A nanobody against a bacterial DUF1579 domain-containing protein

An arginine on one of the target's strands sets a positive charge amid a largely hydrophobic site of tyrosine, proline and aliphatic side chains. The target is a bacterial DUF1579 domain-containing protein, and the binder is a nanobody (VHH) of 117 residues. All structures and changes in binding described here are computed predictions, not experimental observations.

Target sequence: MRLLLSTAPGEDRKDAMQLYGQLAGKWQTTITYYPINGPERTAIGEWEFGYALEGRAVIDVWQIPTRATALDTGISVECGLCVRVYDPVLDLWKFTFHGPLYRTTINMLAYPIGNEIVQERLEGRDIVRWIFSDITWNDFNWRAIRSKDGGRSWRTEQVLQAKRSEN

Starting nanobody sequence: QVQLQESGGGLVQPGGSLRLSCAASGSGAVAIVMGWYRQAPGKQRELVAAIDFLGITDYADSVKGRFTISRDNAKNTVYLQMNSLKPEDTAVYYCTAFFAFFDDDYWGQGTQVTVSS

Folding the sequences together gives this model.
């Protein structure tokens, strides 16, 4: 087992790692953006989840467009790296996203609600959530939502549909 | 922060041509969509043309066959070739760009196009 990457959840985190471990593998994604003052926009990308730190972390990389289209065109629209680590004292996950194209770092806390994975941060007075939902072996949904009124109402900024792929 | 800089507007006679350019600066990412809107005095702002990062285009019916949108992804620049100009094309033309990480379009300051005898 390699120090950087691993193929399985760690024994000392086995139950907790199931939350994100269900996403492990490769996914083709369709993302729809809902601009405040413009028409919706759609793009196709790729998302891959794996294990690191001897199965104590879940990492993912995602990009727009897909790797095949990016190799064909030389175009990069967005890409990101995420690291997710469980905190057994707080009984929640800590999430960090790094987006080099926009030079961004985003930190969130994450936890399950029912069958959904909610990743949440505060941005000033706003609450921002990135939510995995409807997770099966072959499919999941994801959405980015924002509340400006303390969680009473939510605007959808983006939605994403993922289909599991092999290679 | 992203900034959009338009150029190429001006005064032209009916039947003439102009080429608008708009460069985006402040981002290393390719915009998902770039485009042009226009607003004539007393009228609402309307879409003229848009082009996505794969080169798929959309045009208002009033400009089809006369205007051509193109983009250079390496320069993050969009162009509007305007041929067979008519007085009703007179407007302020605004460049727009939408980037994946932001929640709305960026807009340029606008460039005046005037078509008159």
């Amino acid at each position: 087992m390699r120090l950087l990457l691993s193929t399985a959840p760690g024994e000392d985190r086995k139950d907790a790692m199931q939350l994100y471990g269900q996403l492990a593998g490769k996914w083709q994604t369709t993302i729809t953006y809902y601009p405040i003052n413009g028409p919706e926009r759609t793009a196709i990308g790729e998302w891959e989840f794996g294990y690191a730190l001897e199965g104590r972390a879940v990492i993912d990389v995602w990009q727009i467009p897909t790797r095949a289209t990016a190799l064909d065109t030389g175009i990069s629209v967005e890409c990101g790296l995420c690291v997710r680590v469980y905190d057994p004292v707080l009984d929640l996950w800590k999430f960090t996203f790094h987006g080099p194209l926009y030079r961004t770092t985003i930190n969130m806390l994450a936890y399950p609600i029912g069958n959904e994975i909610v990743q949440e941060r505060l941005e000033g007075r706003d609450i921002v959530r990135w939510i995995f939902s409807d997770i099966t072996w072959n499919d999941f949904n994801w959405r980015a939502i924002r509340s400006k009124d303390g969680g009473r109402s939510w605007r959808t900024e983006q939605v994403l549909q993922a289909k599991r792929s092999e290679n | 922060q992203v900034q959009l800089q338009e150029s190429g507007g001006g005064l032209v006679q009916p039947g003439g041509s102009l080429r608008l350019s708009c460069a985006a600066s402040g981002s290393g990412a390719v915009a998902i969509v770039m485009g042009w809107y226009r607003q004539a005095p007393g009228k609402q702002r309307e879409l003229v043309a848009a082009i996505d990062f794969l080169g798929i285009t959309d045009y208002a019916d009033s400009v089809k066959g006369r205007f051509t949108i193109s983009r250079d992804n390496a320069k993050n620049t969009v162009y509007l070739q305007m041929n067979s100009l008519k007085p009703e094309d007179t407007a302020v033309y605004y460049c727009t760009a939408f980037f994946a990480f932001f929640d709305d379009d960026y807009w340029g300051q606008g460039t005046q196009v005037t078509v008159s005898s």

Residues are numbered sequentially along each chain, not by an antibody scheme. Each variant is made from the best design so far, called the baseline, and is compared with it. At first the baseline is the starting nanobody.

Variant 1. The edits are A29P, I32R and V33L in CDR1 and A100Y in CDR3. Binder Ala29 rests against target Leu101 and Tyr102, Ile32 meets target Tyr33 and Val77, and Val33 grazes target Arg41. Binder Ala100 lies against target Tyr33 and Glu78, and its backbone hydrogen-bonds to target Tyr102. After these edits, the predicted affinity is far lower. The model finds no reliable binding arrangement. A charge among hydrophobic neighbours or a ring in the space of a methyl group could be responsible, but the edits cannot be separated.

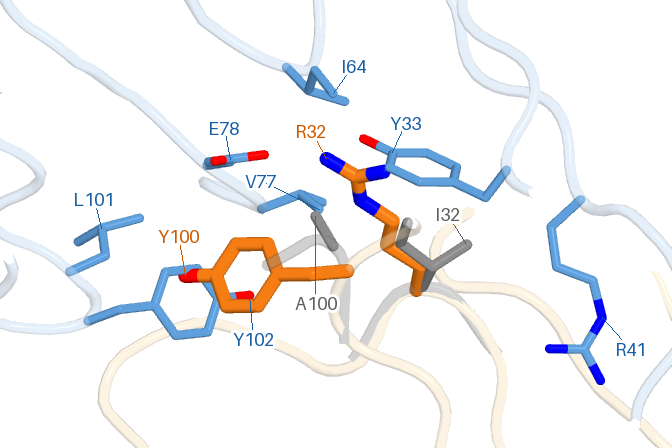
A100Y and I32R laid onto the earlier pose near target Tyr33, Val77, Glu78 and Tyr102, with old side chains gray, new ones orange and target residues blue. Dashes in these pictures mark polar contacts in a single prediction; the description keeps to bonds found in a majority of the models.

Variant 2. F98I replaces a CDR3 phenylalanine that contacts target Tyr33, Pro35 and Arg41. If this edit is made, binding is likely to be much poorer. No dependable complex emerges. Isoleucine is also hydrophobic, so the loss suggests that this position needs the breadth and flat face of a ring.

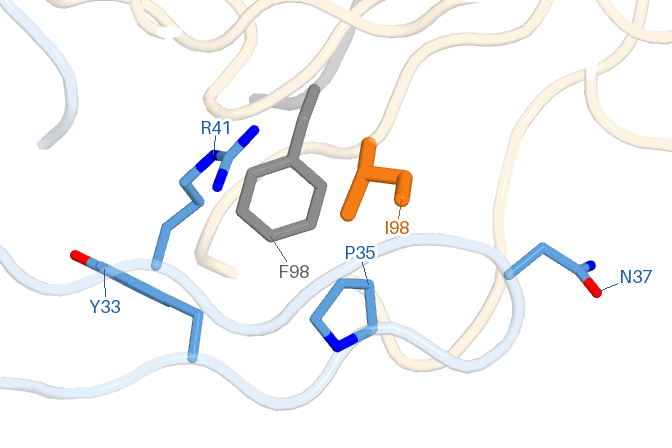
F98I beside target Tyr33, Pro35, Asn37 and Arg41.

Variant 3. This variant combines V30D, I32T, F53Y and D105Q. Binder Val30 touches target Ile75 and shares a backbone hydrogen bond with target Ser76, while Ile32 meets target Tyr33 and Val77. Phe53 in CDR2 sits against target Ile64, Pro65, Ile75 and Val77, and Asp105 in CDR3 forms a salt bridge with target Arg41. The mutant's predicted binding is greatly diminished. Its placement on the target is uncertain. Making hydrophobic contacts more polar and removing a charge pair are both plausible costs.

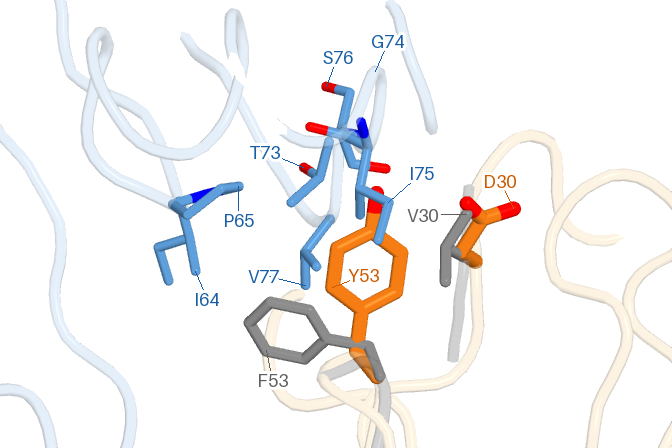
F53Y and V30D laid onto the earlier pose near target Ile64, Pro65, Ile75, Ser76 and Val77.

Variant 4. I32E is joined by F98I, F101Y and D104Y. Binder Ile32 and Phe98 both contact target Tyr33, Phe101 lies against target Tyr102 and Thr104, and Asp104 touches target Ile36 and hydrogen-bonds to target Asn37. With these edits, the modelled complex seems far more loosely bound. No trustworthy arrangement is found. F98I has that effect alone, so little can be learned about its companions.

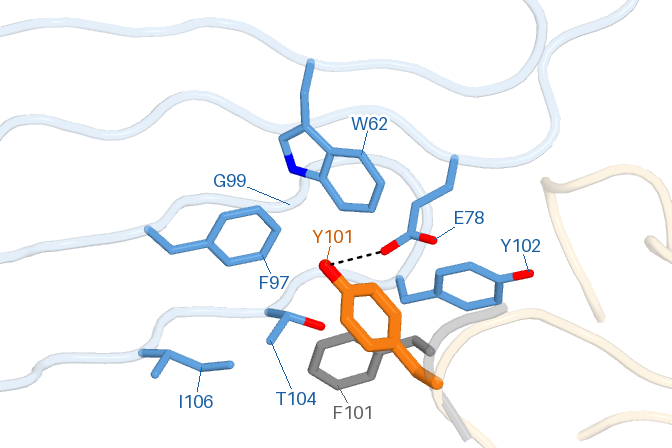
F101Y near target Glu78, Phe97, Tyr102, Thr104 and Ile106.

Variant 5. F101L changes the CDR3 ring that rests on target Tyr102 and Thr104. Compared with the baseline, the edit is predicted to roughly preserve affinity. Leucine keeps both contacts, suggesting that aromaticity is dispensable here. Elsewhere, binder Val30 gains contact with target Val77 and loses its backbone bond to target Ser76. Without a clear gain, the edit is not carried forward.

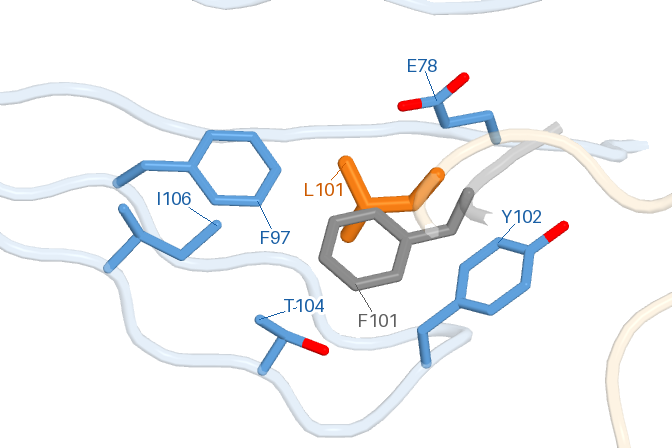
F101L near target Tyr102, Thr104 and Ile106.

Variant 6. S27G alters a CDR1 serine that only brushes target Tyr102, and F99L alters a CDR3 ring lying against the same tyrosine. Applied to this binder, the pair is predicted to be detrimental to binding. Both positions keep their contacts, but backbone hydrogen bonds from binder Val30 to target Ser76 and from binder Asp103 to target Ile36 disappear, and binder Asp104 fits less closely against target Asn37. Either edit might change how the loops sit, and the baseline stands.

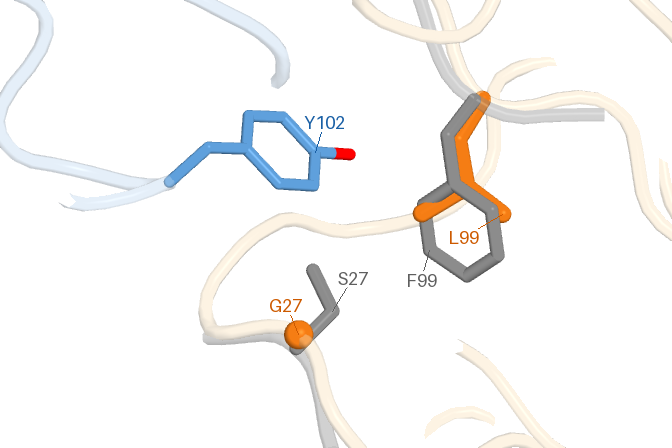
F99L and S27G beside target Tyr102.

Variant 7. V33E replaces the CDR1 valine at the fringe of target Arg41. After this edit, the predicted affinity is higher. The glutamate lies along the arginine and forms a salt bridge with it, and binder Ile32 now reaches Arg41 too. A longer side chain ending in a carboxylate probably turns a marginal contact into a useful charge pair. This variant becomes the baseline.

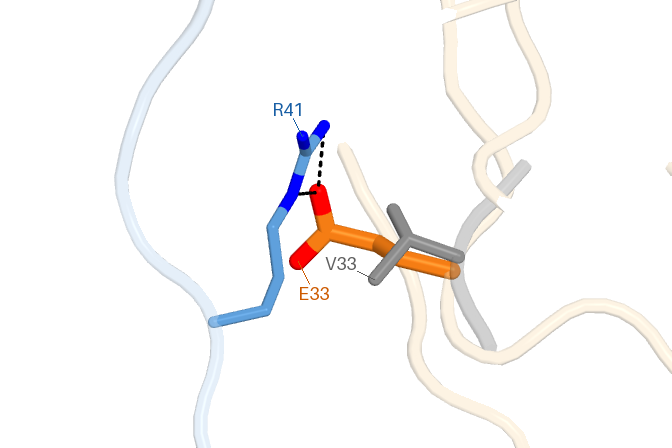
V33E beside target Arg41.

Variant 8. G28T adds a side chain to a CDR1 glycine in faint contact with target Leu101. If this edit is made, binding is likely to be comparable. The threonine also only skims Leu101, so it appears to be tolerated without adding anything. The baseline keeps its glycine.

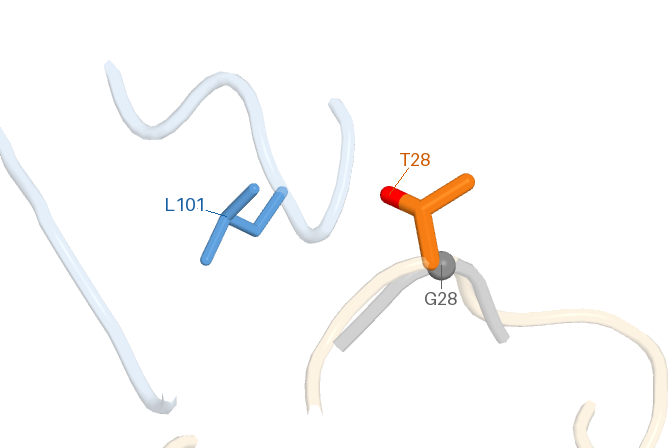
G28T beside target Leu101.

Variant 9. E33W and F98D are made together. Binder Glu33 pairs with target Arg41, and Phe98 contacts target Tyr33, Pro35 and Arg41. The mutant's computed binding is sharply diminished. The nanobody shifts on the target: its Trp33 meets target Gly38, Pro39 and Arg41, while its Asp98 retains only Pro35. Exchanging the places of ring and acid seems to reproduce neither the salt bridge nor the original fit.

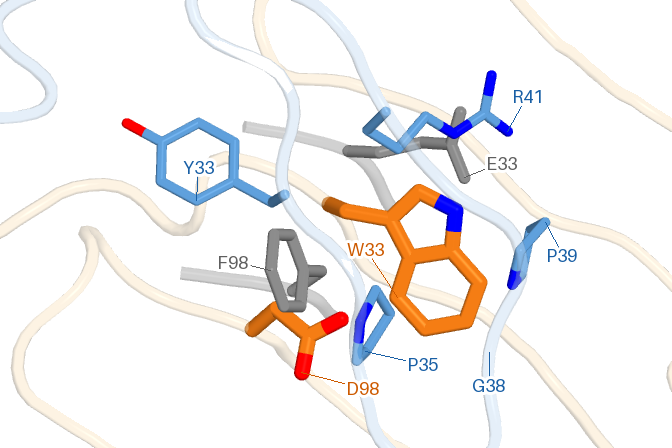
F98D and E33W near target Tyr33, Pro35, Gly38, Pro39 and Arg41.

Variant 10. The edits are A29E, F98I, F99L and F102I. Binder Ala29 touches target Leu101 and Tyr102, Phe98 lies against target Tyr33, Pro35 and Arg41, and Phe99 and Phe102 both contact target Tyr102. With these edits, the modelled complex seems much more loosely bound. The model cannot place the binder with confidence. F98I is again a likely cause, which obscures the effects of the other edits.

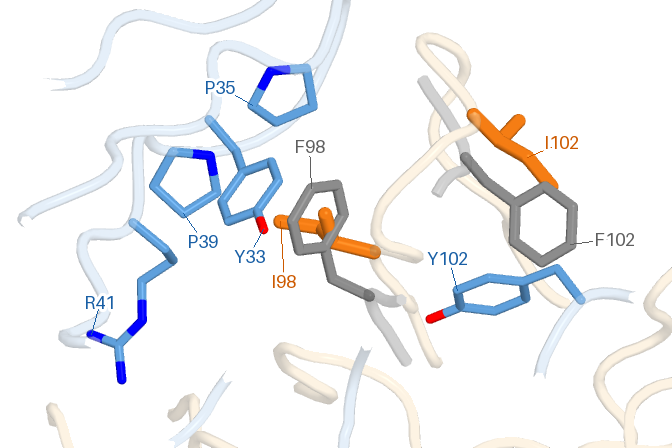
F98I and F102I near target Tyr33, Pro35, Arg41 and Tyr102.

Variant 11. F98D alone puts an acid in place of the ring that touches target Tyr33, Pro35 and Arg41. Compared with the baseline, it is predicted to reduce affinity greatly. No reliable complex results. Although a carboxylate could in principle pair with Arg41, aspartate probably cannot cover the tyrosine and proline as a ring does.

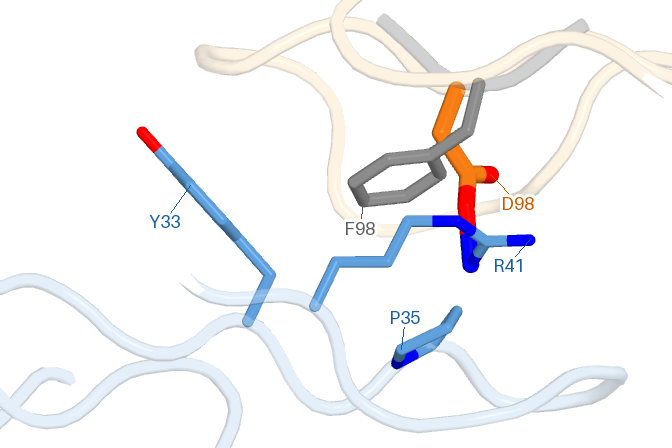
F98D beside target Tyr33, Pro35 and Arg41.

Variant 12. F101R and F102A change adjacent CDR3 rings. In the current baseline, binder Phe101 contacts target Tyr102, Thr104 and Ile106, and binder Phe102 contacts target Tyr102. Applied to this binder, the pair is predicted to be beneficial for binding. Arg101 stays against the tyrosine and forms a salt bridge with target Glu78, while Ala102 makes no lasting contact. Binder Asp104 gains a hydrogen bond to the backbone of target Gly38, and binder Phe53 loses touch with target Ile75. The charge pair is an attractive explanation, though neither edit is tested alone. Both enter the baseline.

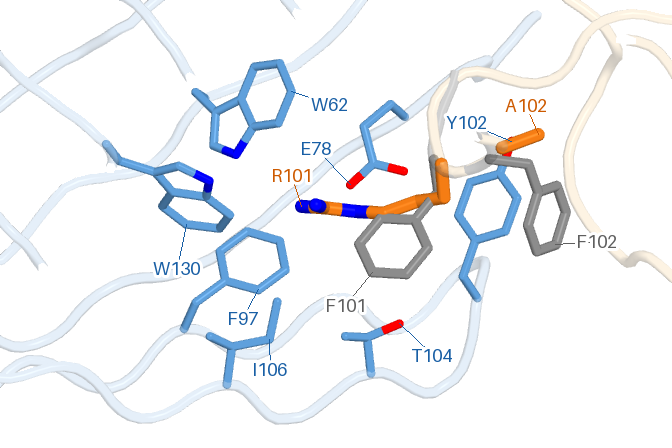
F101R and F102A near target Glu78, Tyr102, Thr104 and Ile106.

Variant 13. G28T, V30I and I32F in CDR1 accompany I56S in CDR2. Binder Gly28 grazes target Leu101, and Val30 touches target Ile75 and Val77 and bonds to the backbone of target Ser76. Binder Ile32 meets target Tyr33, Arg41 and Val77, while Ile56 has no persistent contact. After these edits, the predicted affinity is higher. Thr28 hydrogen-bonds to the backbone of target Leu101, Ile30 keeps only Val77, and Phe32 spans target Tyr33, Arg41 and Ala43. Ser56 stays clear of the target, and binder Phe53 regains target Ile75. The new ring may cover the strand surface better, and the threonine, neutral alone in variant 8, may help in this setting, but the credit cannot be divided. All four edits are carried forward.

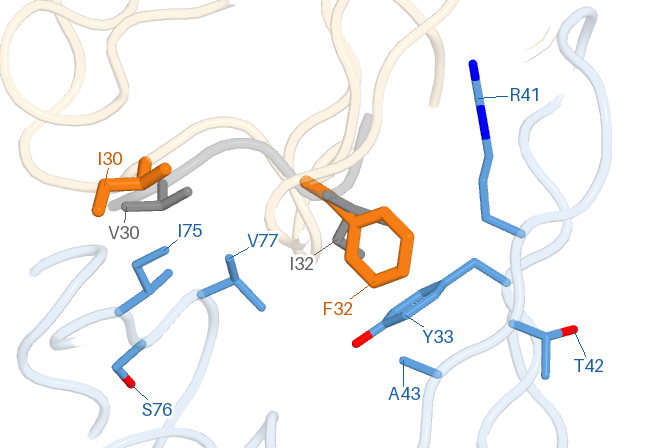
I32F and V30I near target Tyr33, Arg41, Ala43, Ile75 and Val77.

Variant 14. F98W enlarges the ring against target Tyr33, Pro35 and Arg41, and D105N removes a CDR3 charge paired with Arg41. If these edits are made, binding is likely to be poorer. Tryptophan keeps the ring's contacts, but Asn105 only brushes the arginine. Despite some new contacts elsewhere, binder Asp104 loses target Ile36 and its bonds to the backbone of target Asn37 and Gly38. The added bulk, the missing salt bridge or both may be responsible. The baseline is retained.

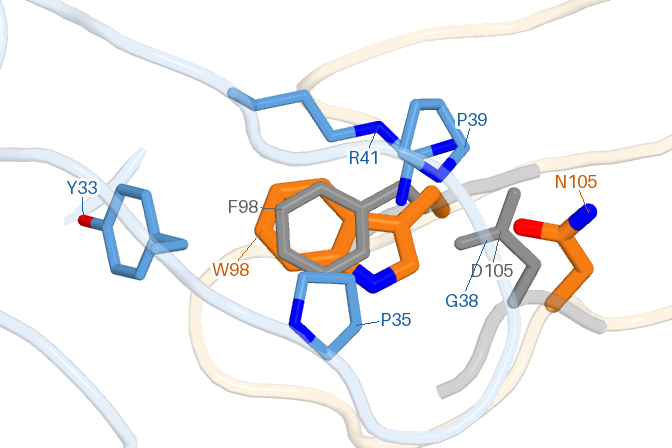
F98W and D105N near target Tyr33, Pro35, Gly38 and Arg41.

Variant 15. F98Y adds a hydroxyl to the binder ring that contacts target Tyr33, Pro35 and Arg41. The mutant's predicted binding is diminished. Those contacts persist, but binder Arg101 trades target Tyr102 for Tyr33, and binder Asp104 loses target Ile36 and its bond to the backbone of target Gly38. Even a small addition to the ring may disturb the seating of CDR3. The baseline keeps Phe98.

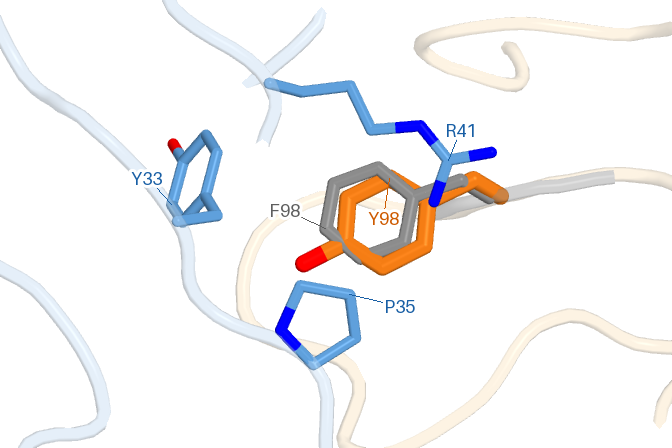
F98Y beside target Tyr33, Pro35 and Arg41.

Variant 16. A29L enlarges the CDR1 alanine that rests against target Leu101 and Tyr102. With this edit, the modelled complex seems more loosely bound. Leucine touches the same residues and binder Ile30 gains target Ile75, but binder Thr28 loses its hydrogen bond to the backbone of target Leu101. The larger side chain probably nudges the loop out of position, and the edit is not kept.

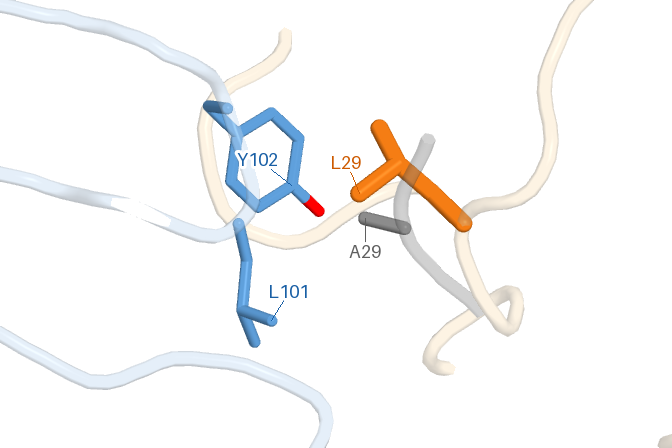
A29L beside target Leu101 and Tyr102.

The best design overall is variant 13, which carries G28T, V30I, I32F, V33E, I56S, F101R and F102A. It is predicted to bind far better than the starting nanobody, and its interface is modelled with confidence.

Final nanobody sequence: QVQLQESGGGLVQPGGSLRLSCAASGSTAIAFEMGWYRQAPGKQRELVAAIDFLGSTDYADSVKGRFTISRDNAKNTVYLQMNSLKPEDTAVYYCTAFFARADDDYWGQGTQVTVSS

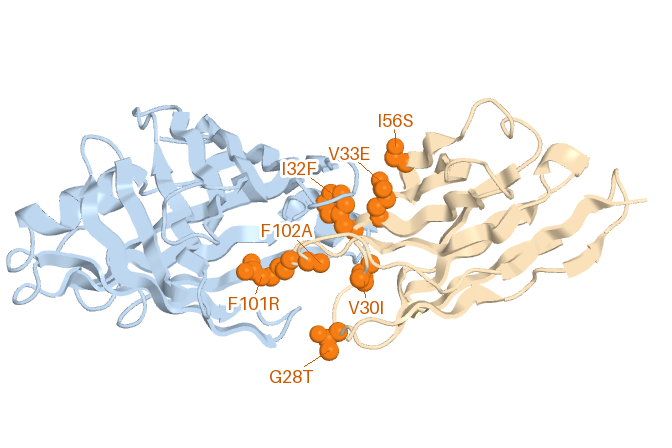
The final complex, with the target pale blue, the binder pale orange and the side chains that differ from the start shown as orange spheres.

The predictions favor a binder that surrounds target Tyr33 and Arg41 with rings and acids. Binder position 98 prefers phenylalanine: isoleucine and aspartate are far worse in the model, and tyrosine is also worse, as is tryptophan combined with D105N. Glutamate at binder position 33 gives the only predicted gain traced to a single edit, and it joins binder Asp105 in pairing with Arg41. Binder Phe32 covers the same patch, although its support comes from a combined variant.

Around this centre, the predictions favor hydrophobic side chains at binder positions 30 and 53 against target Val77 and its neighbours, and retention of binder Asp103 and Asp104 along the target loop from Ile36 to Gly38. Near target Leu101 and Tyr102, the favored design has a hydrogen-bonding Thr28, small residues at 29 and 100, and a ring at 99. Binder position 101 tolerates leucine and does well as arginine alongside Ala102; the arginine still contacts target Glu78 in the final model, although its salt bridge is not seen there. The changes to avoid, as far as the predictions show, are replacing binder Phe98, adding bulk at position 29, and combining edits that remove the acids facing Arg41 with changes to the neighbouring ring.